Student: The target is the flagellar protein FliT from Oryzomicrobium.

Target sequence: MSITATGSSDPYEAFLSCSEEMFAAAVKQEWDTLTTLMEQRSQWESEIRRLRALDGPRQPLSPRQQEIFRRVLDLDREVQERVGPWLTHAGKLLKSWGALPS

Starting minibinder: SEEEKEEKIKYFLKIAGKMYKILENGYSEEADEKIEELMKEAEEEAEDEEESELLKEIKMLIKQFFKLKKLKENGLSKEVLEIMNQ

Predicted starting complex, target first:
Amino acid sequence: MSITATGSSDPYEAFLSCSEEMFAAAVKQEWDTLTTLMEQRSQWESEIRRLRALDGPRQPLSPRQQEIFRRVLDLDREVQERVGPWLTHAGKLLKSWGALPS
Amino acid sequence: SEEEKEEKIKYFLKIAGKMYKILENGYSEEADEKIEELMKEAEEEAEDEEESELLKEIKMLIKQFFKLKKLKENGLSKEVLEIMNQ
């Protein structure tokens, strides 16, 4: 029995919604939430790839699907820009822990 | 005593350094197993809930750091770009 038989949302729209939540998590610096959302988005990406494989290798994206992915690229850039400074700070801290004298 | 606390914190930070070195060579299932073995060893030295929570927070920070580091290195949009280029 397919999950889609219950009227579930379009996986492209779910992918976008998840990406918007990832951006919101990054703005709030909720990094555990961000990594959980990344895993959820990966599941929607797998569903998208499965559906595209059913239609063959040359199926073009619809105008809405193109719009979704362009918005996700912008959101992802914003997420990565916020992750960078945190990585720099956390990296310095973790390195100092590894250099502590015995 | 404060001296005993300070020595325990130094021990936990040494454990953190070992976790860092395990993960700096690559995030993998084998690395996770080594991290969990190290956690089990370190948890035996935790004498109260505060110490146990500190150790868990250290593990979470290190794992979170390397998950996000991999995200930045690989590019969050790799899969999107692959689909758009089909």

Tutor: Every structure and binding outcome here is computed, and none has been measured by experiment.

Student: Is binding predicted to be tighter or looser after L68E/L71I/E79N?

Tutor: Much looser. Binder Leu68 lies against target Trp31, Thr35, Trp86 and Leu87. Glutamate hydrogen-bonds to Thr35 but loses Trp31 and puts a charge in greasy surroundings, a likely cost. Binder Ile71 also loses target Gln80. New hydrogen bonds from Asn79 to target Glu45 and Arg49 do not rescue the candidate.

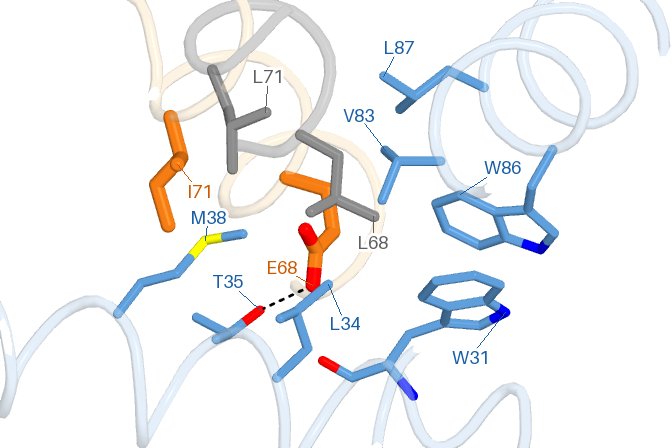
L68E and L71I near target Trp31, Met38 and Trp86, with old side chains gray, new ones orange and target residues blue. In every panel, a dashed line is a polar contact in that particular model; some don't hold up in repeat predictions, and the text doesn't count them.

Student: True or false: Y20L/L61Y/M84H would cost the binder some predicted binding.

Tutor: True, modelled binding drops. Binder Tyr61 adds target Ala90, Leu93 and Leu94, and Leu20 keeps target Leu94, but the more polar His84 loses target Leu73. Wider contact at one position does not guarantee a better whole.

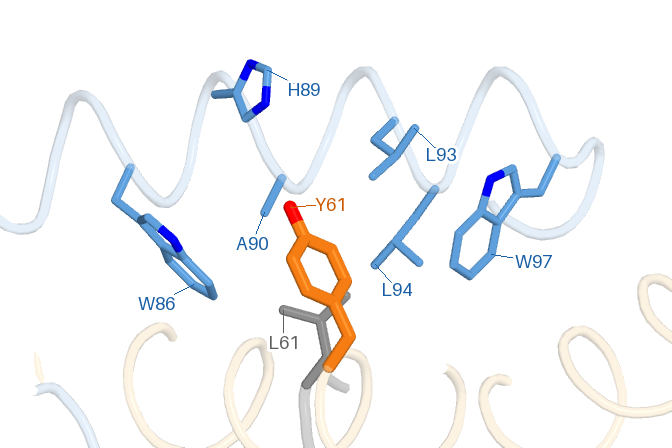
L61Y beside target Trp86, Ala90, Leu93, Leu94 and Trp97.

Student: Might the Y11I/E79R/V80I variant be expected to bind more poorly?

Tutor: Yes, poorer binding is expected, and the contacts hardly explain it. Binder Arg79 turns repulsion from target Glu45 into a salt bridge, Ile80 adds target Val72, and position 11 stays off the interface. One possible cost is that the new arginine sits near the target's positive Arg49.

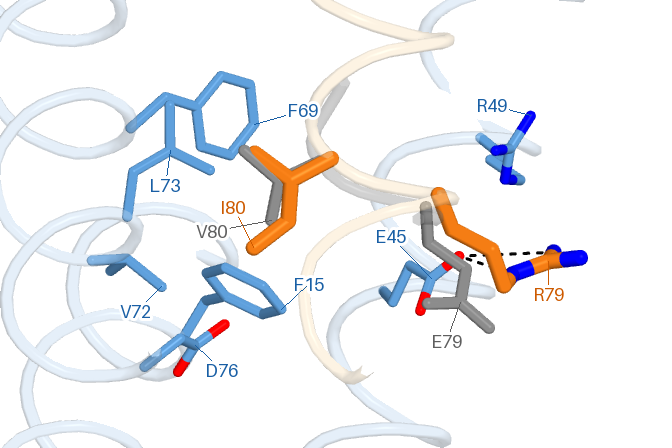
V80I and E79R with target Glu45, Arg49, Phe69 and Val72.

Student: Before I put A16S/L61F/L76H/M84F on the order sheet, does it hurt predicted binding?

Tutor: Yes, predicted binding suffers. The binder's loop residue Leu76 nestles against target Met22, Asp76, Val79 and Gln80, whereas histidine only grazes the surface. Ser16 loosens the contact with target Trp97. Both phenylalanines gain neighbors, apparently without making up the difference.

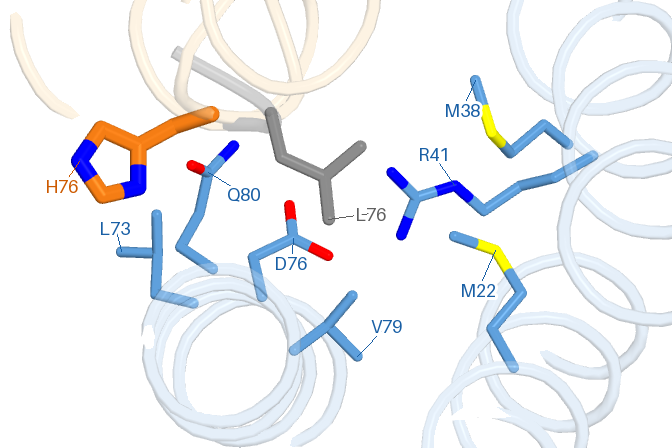
L76H near target Met22, Asp76, Val79 and Gln80.

Student: Does F65L/K67R/L71K reduce the computed affinity?

Tutor: Yes, it seems to. On the binder's third helix, Leu65 cannot reach target Gly91 and Leu94 as phenylalanine does, Arg67 gives up target Thr35, and Lys71 loses target Gln80. Thinner packing along this helix is a plausible cause.

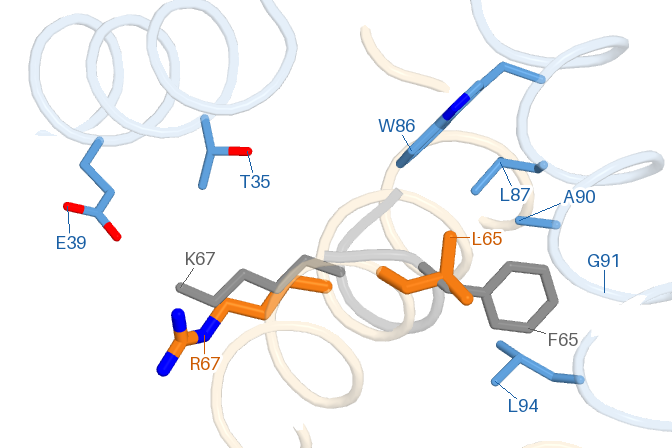
F65L and K67R with target Thr35, Glu39, Trp86 and Leu94.

Student: Tighter or looser in the model after L13K/Q64N/L76E?

Tutor: Tighter, so this becomes the running best. Binder Lys13 keeps target Trp97 and adds Leu100, while neighboring Lys14 gains hydrogen bonds to the target backbone at Gly98 and Leu100. The shorter amide of Asn64 bonds to target Thr35 as well as Asp32. These gains may outweigh the loop packing lost with Glu76.

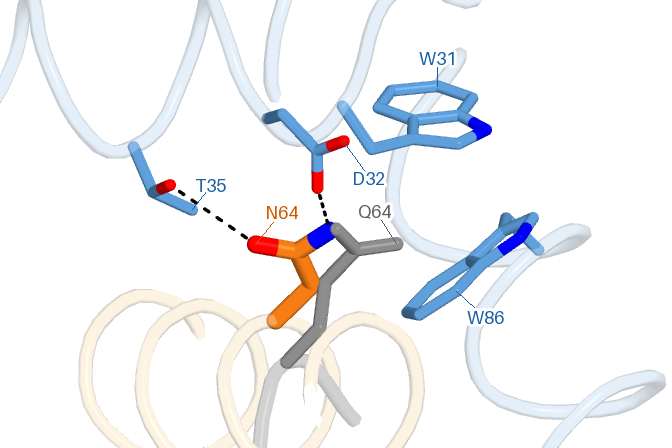
Q64N among target Trp31, Asp32, Thr35 and Trp86.

Student: True or false: adding K14E/L61M/M84A would cost some predicted binding.

Tutor: True, some is lost in the model. Binder Glu14 cannot donate lysine's hydrogen bonds to the target backbone, and the small Ala84 loses target Leu73. Met61 keeps the same partners as leucine, so the other changes look more suspect.

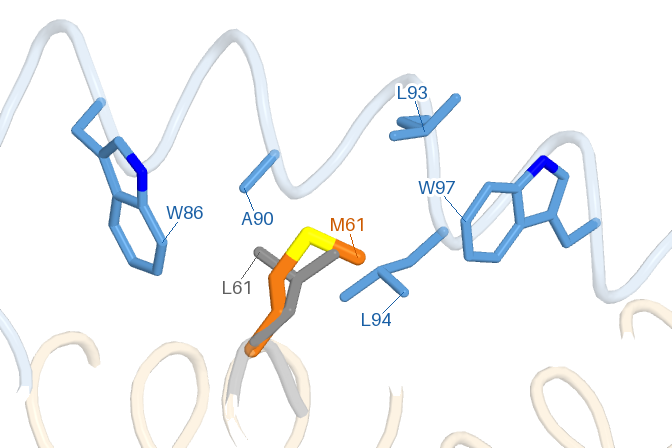
L61M against target Trp86, Leu94 and Trp97.

Student: Might G17Y/Y20R/K67A be expected to weaken binding?

Tutor: Yes, weaker binding is expected. Binder Tyr20 rests on target Gly91, Leu94 and Lys95, but arginine finds no lasting partner. Ala67 forfeits a salt bridge to target Glu39, and Tyr17, despite its bulk, only brushes target Gly98.

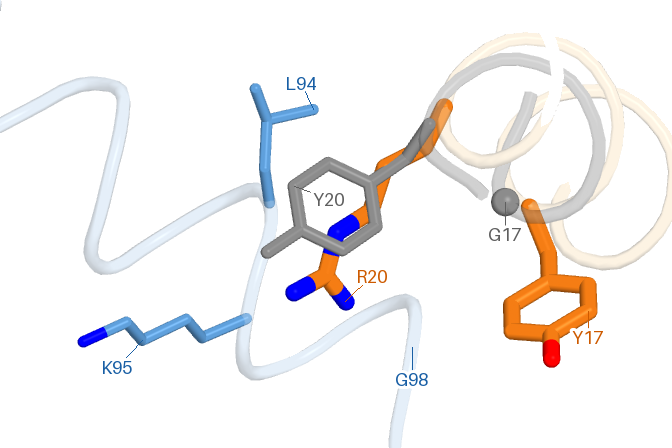
Y20R and G17Y near target Leu94, Lys95 and Gly98, with the old binder laid onto the new pose.

Student: Before I order K13L/G17A/N64Q, is it predicted to hurt binding?

Tutor: Yes, it is. Restoring binder Leu13 loses target Leu100, and restoring Gln64 loses the hydrogen bond to target Thr35. Lys14's bonds to the target backbone go too. This supports the value of Lys13 and Asn64 as a pair, though Ala17, scarcely in contact here, clouds the comparison.

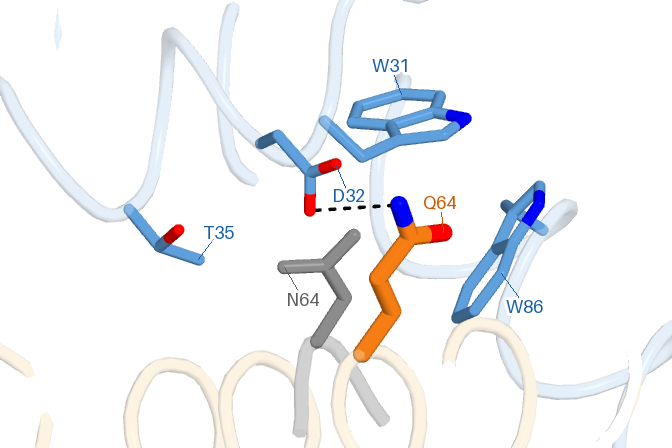
N64Q beside target Trp31, Asp32, Thr35 and Trp86.

Student: Does L61F/K69E/E82V reduce predicted affinity?

Tutor: Yes, computed affinity falls. Binder Phe61 gains target Ala90 but loses Trp97, and Val82 drops glutamate's salt bridge to target Arg49. Position 69 only skims target Leu87 with either charge. Binder Lys14 again loses its hydrogen bonds, so several causes are possible.

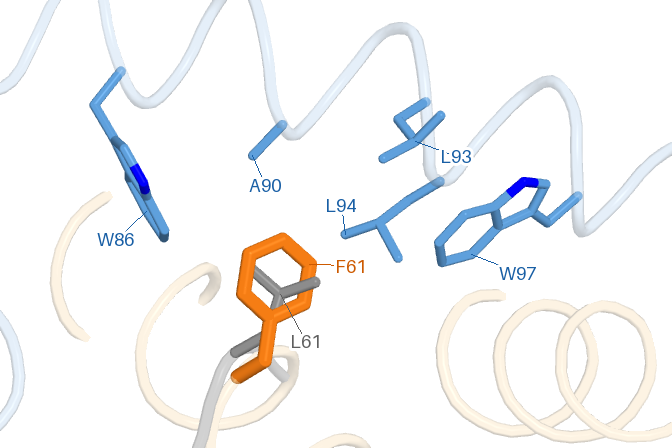
L61F with target Trp86, Ala90, Leu94 and Trp97.

Student: Should I expect tighter or looser binding after S77P/V80A/M84L?

Tutor: Looser is the prediction. Binder Pro77 lacks the hydroxyl with which serine can bond to target Asp76, and it may constrain the loop. Ala80 and Leu84 retain their hydrophobic partners, including target Phe69 and Leu73, though alanine offers them less surface.

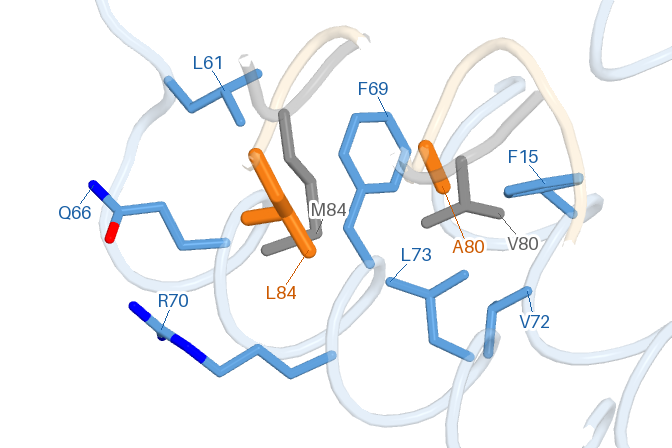
V80A and M84L facing target Phe15, Phe69, Arg70 and Leu73.

Student: True or false: K14I/Y20L/N64H/I83F would sacrifice some modelled binding.

Tutor: True. Binder Ile14 and Leu20 both disengage from the target, and His64 loses the bond to target Thr35. Phe83 spreads onto target Glu45, Ile48 and Arg49, but that apparently cannot offset the losses elsewhere.

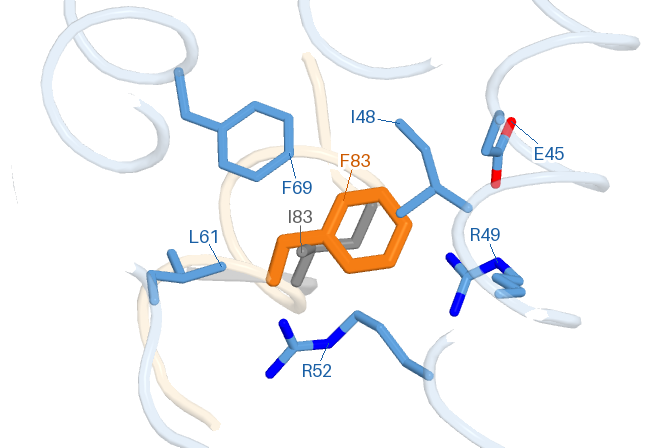
I83F among target Glu45, Ile48, Arg49, Arg52 and Phe69.

Student: Might the S77H/V80Y/M84L variant be expected to bind more poorly?

Tutor: Yes, that is the prediction. Binder His77 loses the hydrogen bond to target Asp76, although Tyr80 makes its own. Leu84 now misses target Leu73, and the first helix sheds contacts with target Gly98 and Leu100. Perhaps the large tyrosine shifts how the binder sits.

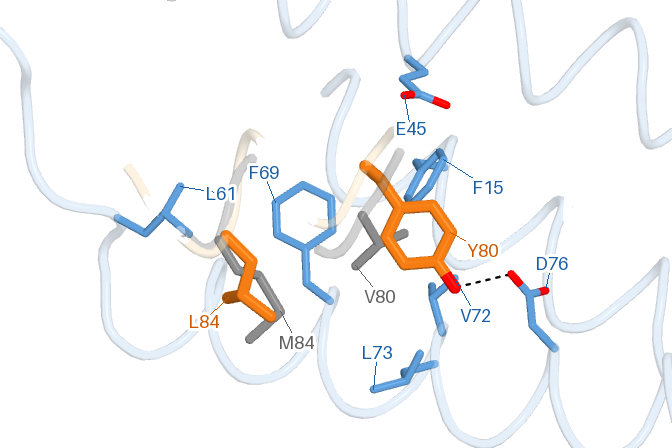
V80Y and M84L near target Phe15, Phe69, Leu73 and Asp76.

Student: Before F65A/K67M/L68F goes on the order sheet, does it hurt predicted binding?

Tutor: No, it is predicted to help, and all three changes join the running best. Binder Phe68 sits among target Trp31, Leu34, Met38, Val83, Trp86 and Leu87, a hydrophobic pocket that should suit an aromatic ring. Met67 trades a salt bridge for packing against target Met38. Ala65 retains only target Trp86, but may leave room for the new ring.

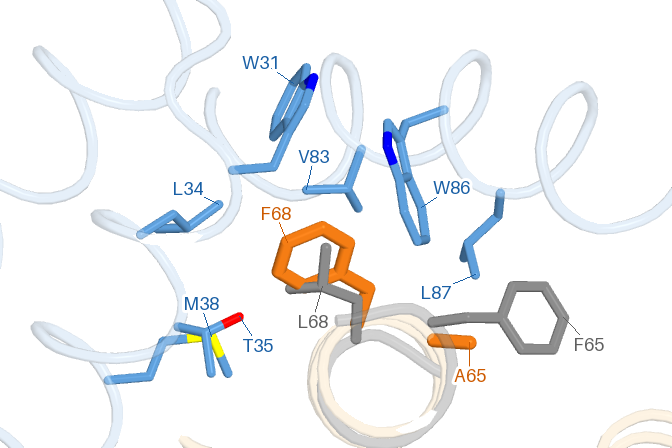
L68F and F65A with target Trp31, Leu34, Met38, Val83 and Trp86.

Student: Does K13N/N64I/S77Y/I83L reduce the modelled affinity?

Tutor: Yes, sharply. No reliable bound arrangement emerges, so the new contacts are unknown. Isoleucine's side chain cannot replace binder Asn64's hydrogen bonds to target Asp32 and Thr35, and Asn13 lacks lysine's reach toward target Trp97 and Leu100, but these are only possible reasons.

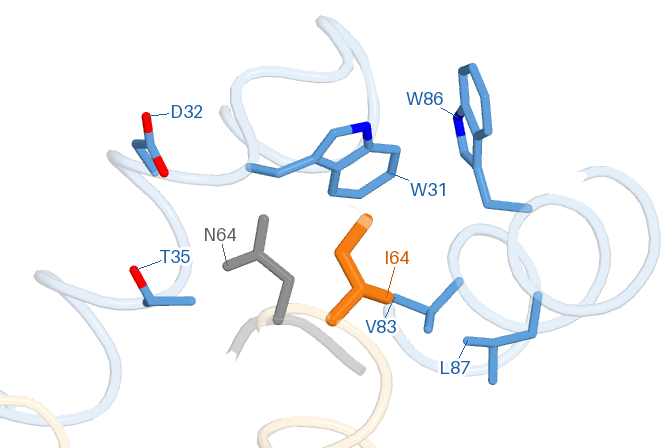
N64I with target Trp31, Asp32, Thr35 and Trp86.

Student: Tighter or looser predicted binding after K13M/F68Y/E79K?

Tutor: Far looser, and again the binder cannot be placed with confidence. Tyrosine might force a hydroxyl into the greasy pocket around binder Phe68. However, Lys13 by target Trp97 and Glu79 by target Glu45 change too, so the cause stays open.

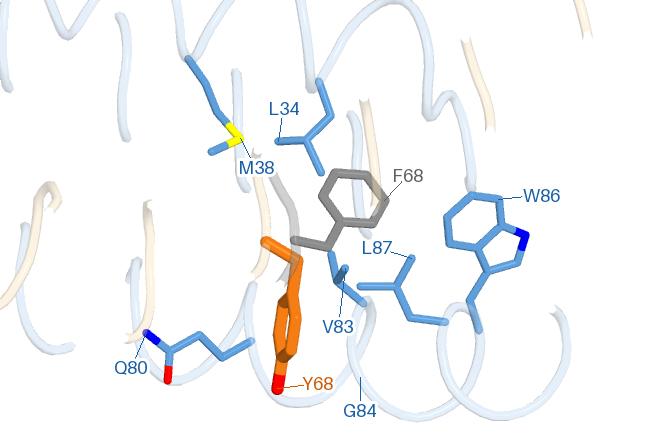
F68Y with target Leu34, Met38, Val83, Trp86 and Leu87.

Student: True or false: G17A/M60K/E76L/V80T would cost some predicted binding.

Tutor: False; predicted binding improves, making this the running best. Binder Ala17 meets target Trp97, and Lys60 adds a salt bridge to target Asp32. Leu76 removes a negative charge near target Glu45 and settles against target Phe15 and Val72. Thr80 gives up some hydrophobic contact but hydrogen-bonds to target Glu45 and Arg49. Better matching of charge and polarity may be the common thread.

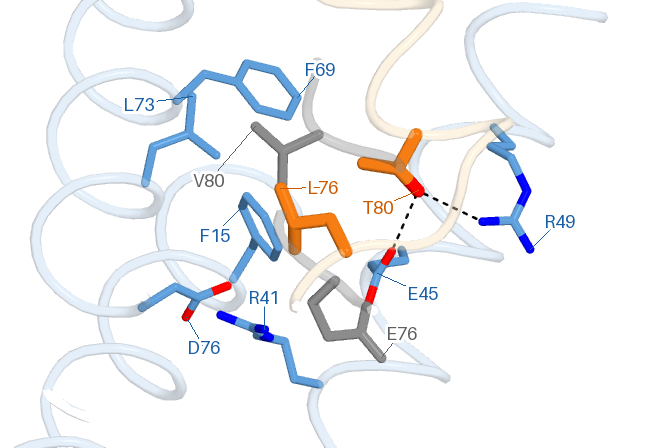
E76L and V80T near target Phe15, Glu45, Arg49 and Phe69.

Student: Might A16M/I62W/T80W be expected to bind more poorly?

Tutor: Yes, far poorer binding is expected. Binder Trp62 loses isoleucine's contact with target Leu94, while Met16 simply keeps target Trp97. Trp80 adds packing but loses the hydrogen bond to target Arg49. Binder Lys10 and Lys14 also lose bonds to the target backbone, suggesting that the added bulk disturbs the fit.

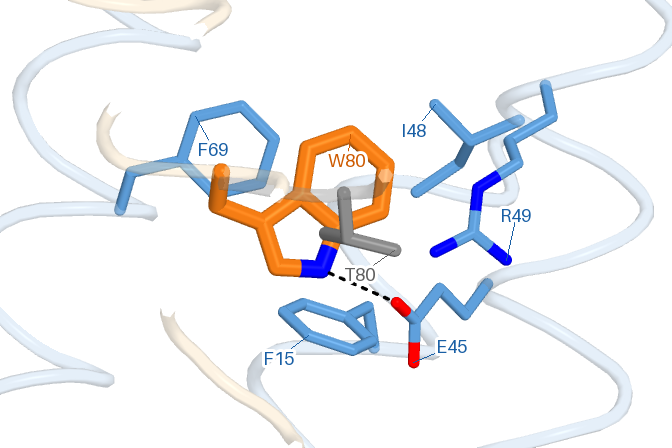
T80W among target Glu45, Ile48, Arg49 and Phe69.

Student: Which design comes out best overall?

Tutor: The one combining L13K/G17A/M60K/Q64N/F65A/K67M/L68F/V80T, with position 76 back at leucine. It is predicted to bind far better than the start, with a confidently modelled interface.

Its sequence: SEEEKEEKIKYFKKIAAKMYKILENGYSEEADEKIEELMKEAEEEAEDEEESELLKEIKKLIKNAFMFKKLKENGLSKETLEIMNQ

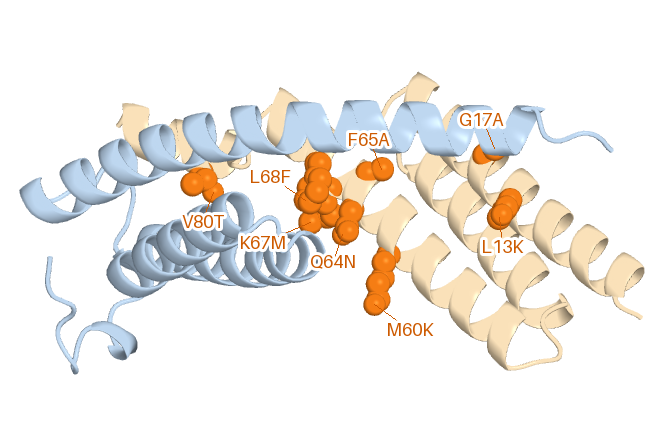
The whole final complex, with the target pale blue, the binder pale orange and side chains that differ from the start as orange spheres.

Student: What does this target want from a binder?

Tutor: The predictions favor a hydrophobic center on the third helix: Phe68 in the pocket by target Trp31 and Trp86, a small Ala65 beside it, Met67 and Leu71 against target Met38, and Leu61 and Ile62 on target Leu94. At its edge they favor polar partners, with Lys60 and Asn64 engaging target Asp32.

On the first helix, they favor alanines at 16 and 17 against target Trp97, Tyr20 over target Leu94, and lysines at 10, 13 and 14 reaching target Leu100. At the other end, Leu76, Ile83 and Met84 cover the patch around target Phe15 and Phe69, while the small polar Ser77 and Thr80 bond to target Glu45 and Arg49.

Candidates fare worse when they put a charge or hydroxyl at binder position 68, replace Lys14, Tyr20 or Met84, or bring aromatic bulk to 61, 62 or 80. Because the changes come in groups, each of these preferences is an inference, and extra contact alone is a poor guide to predicted binding.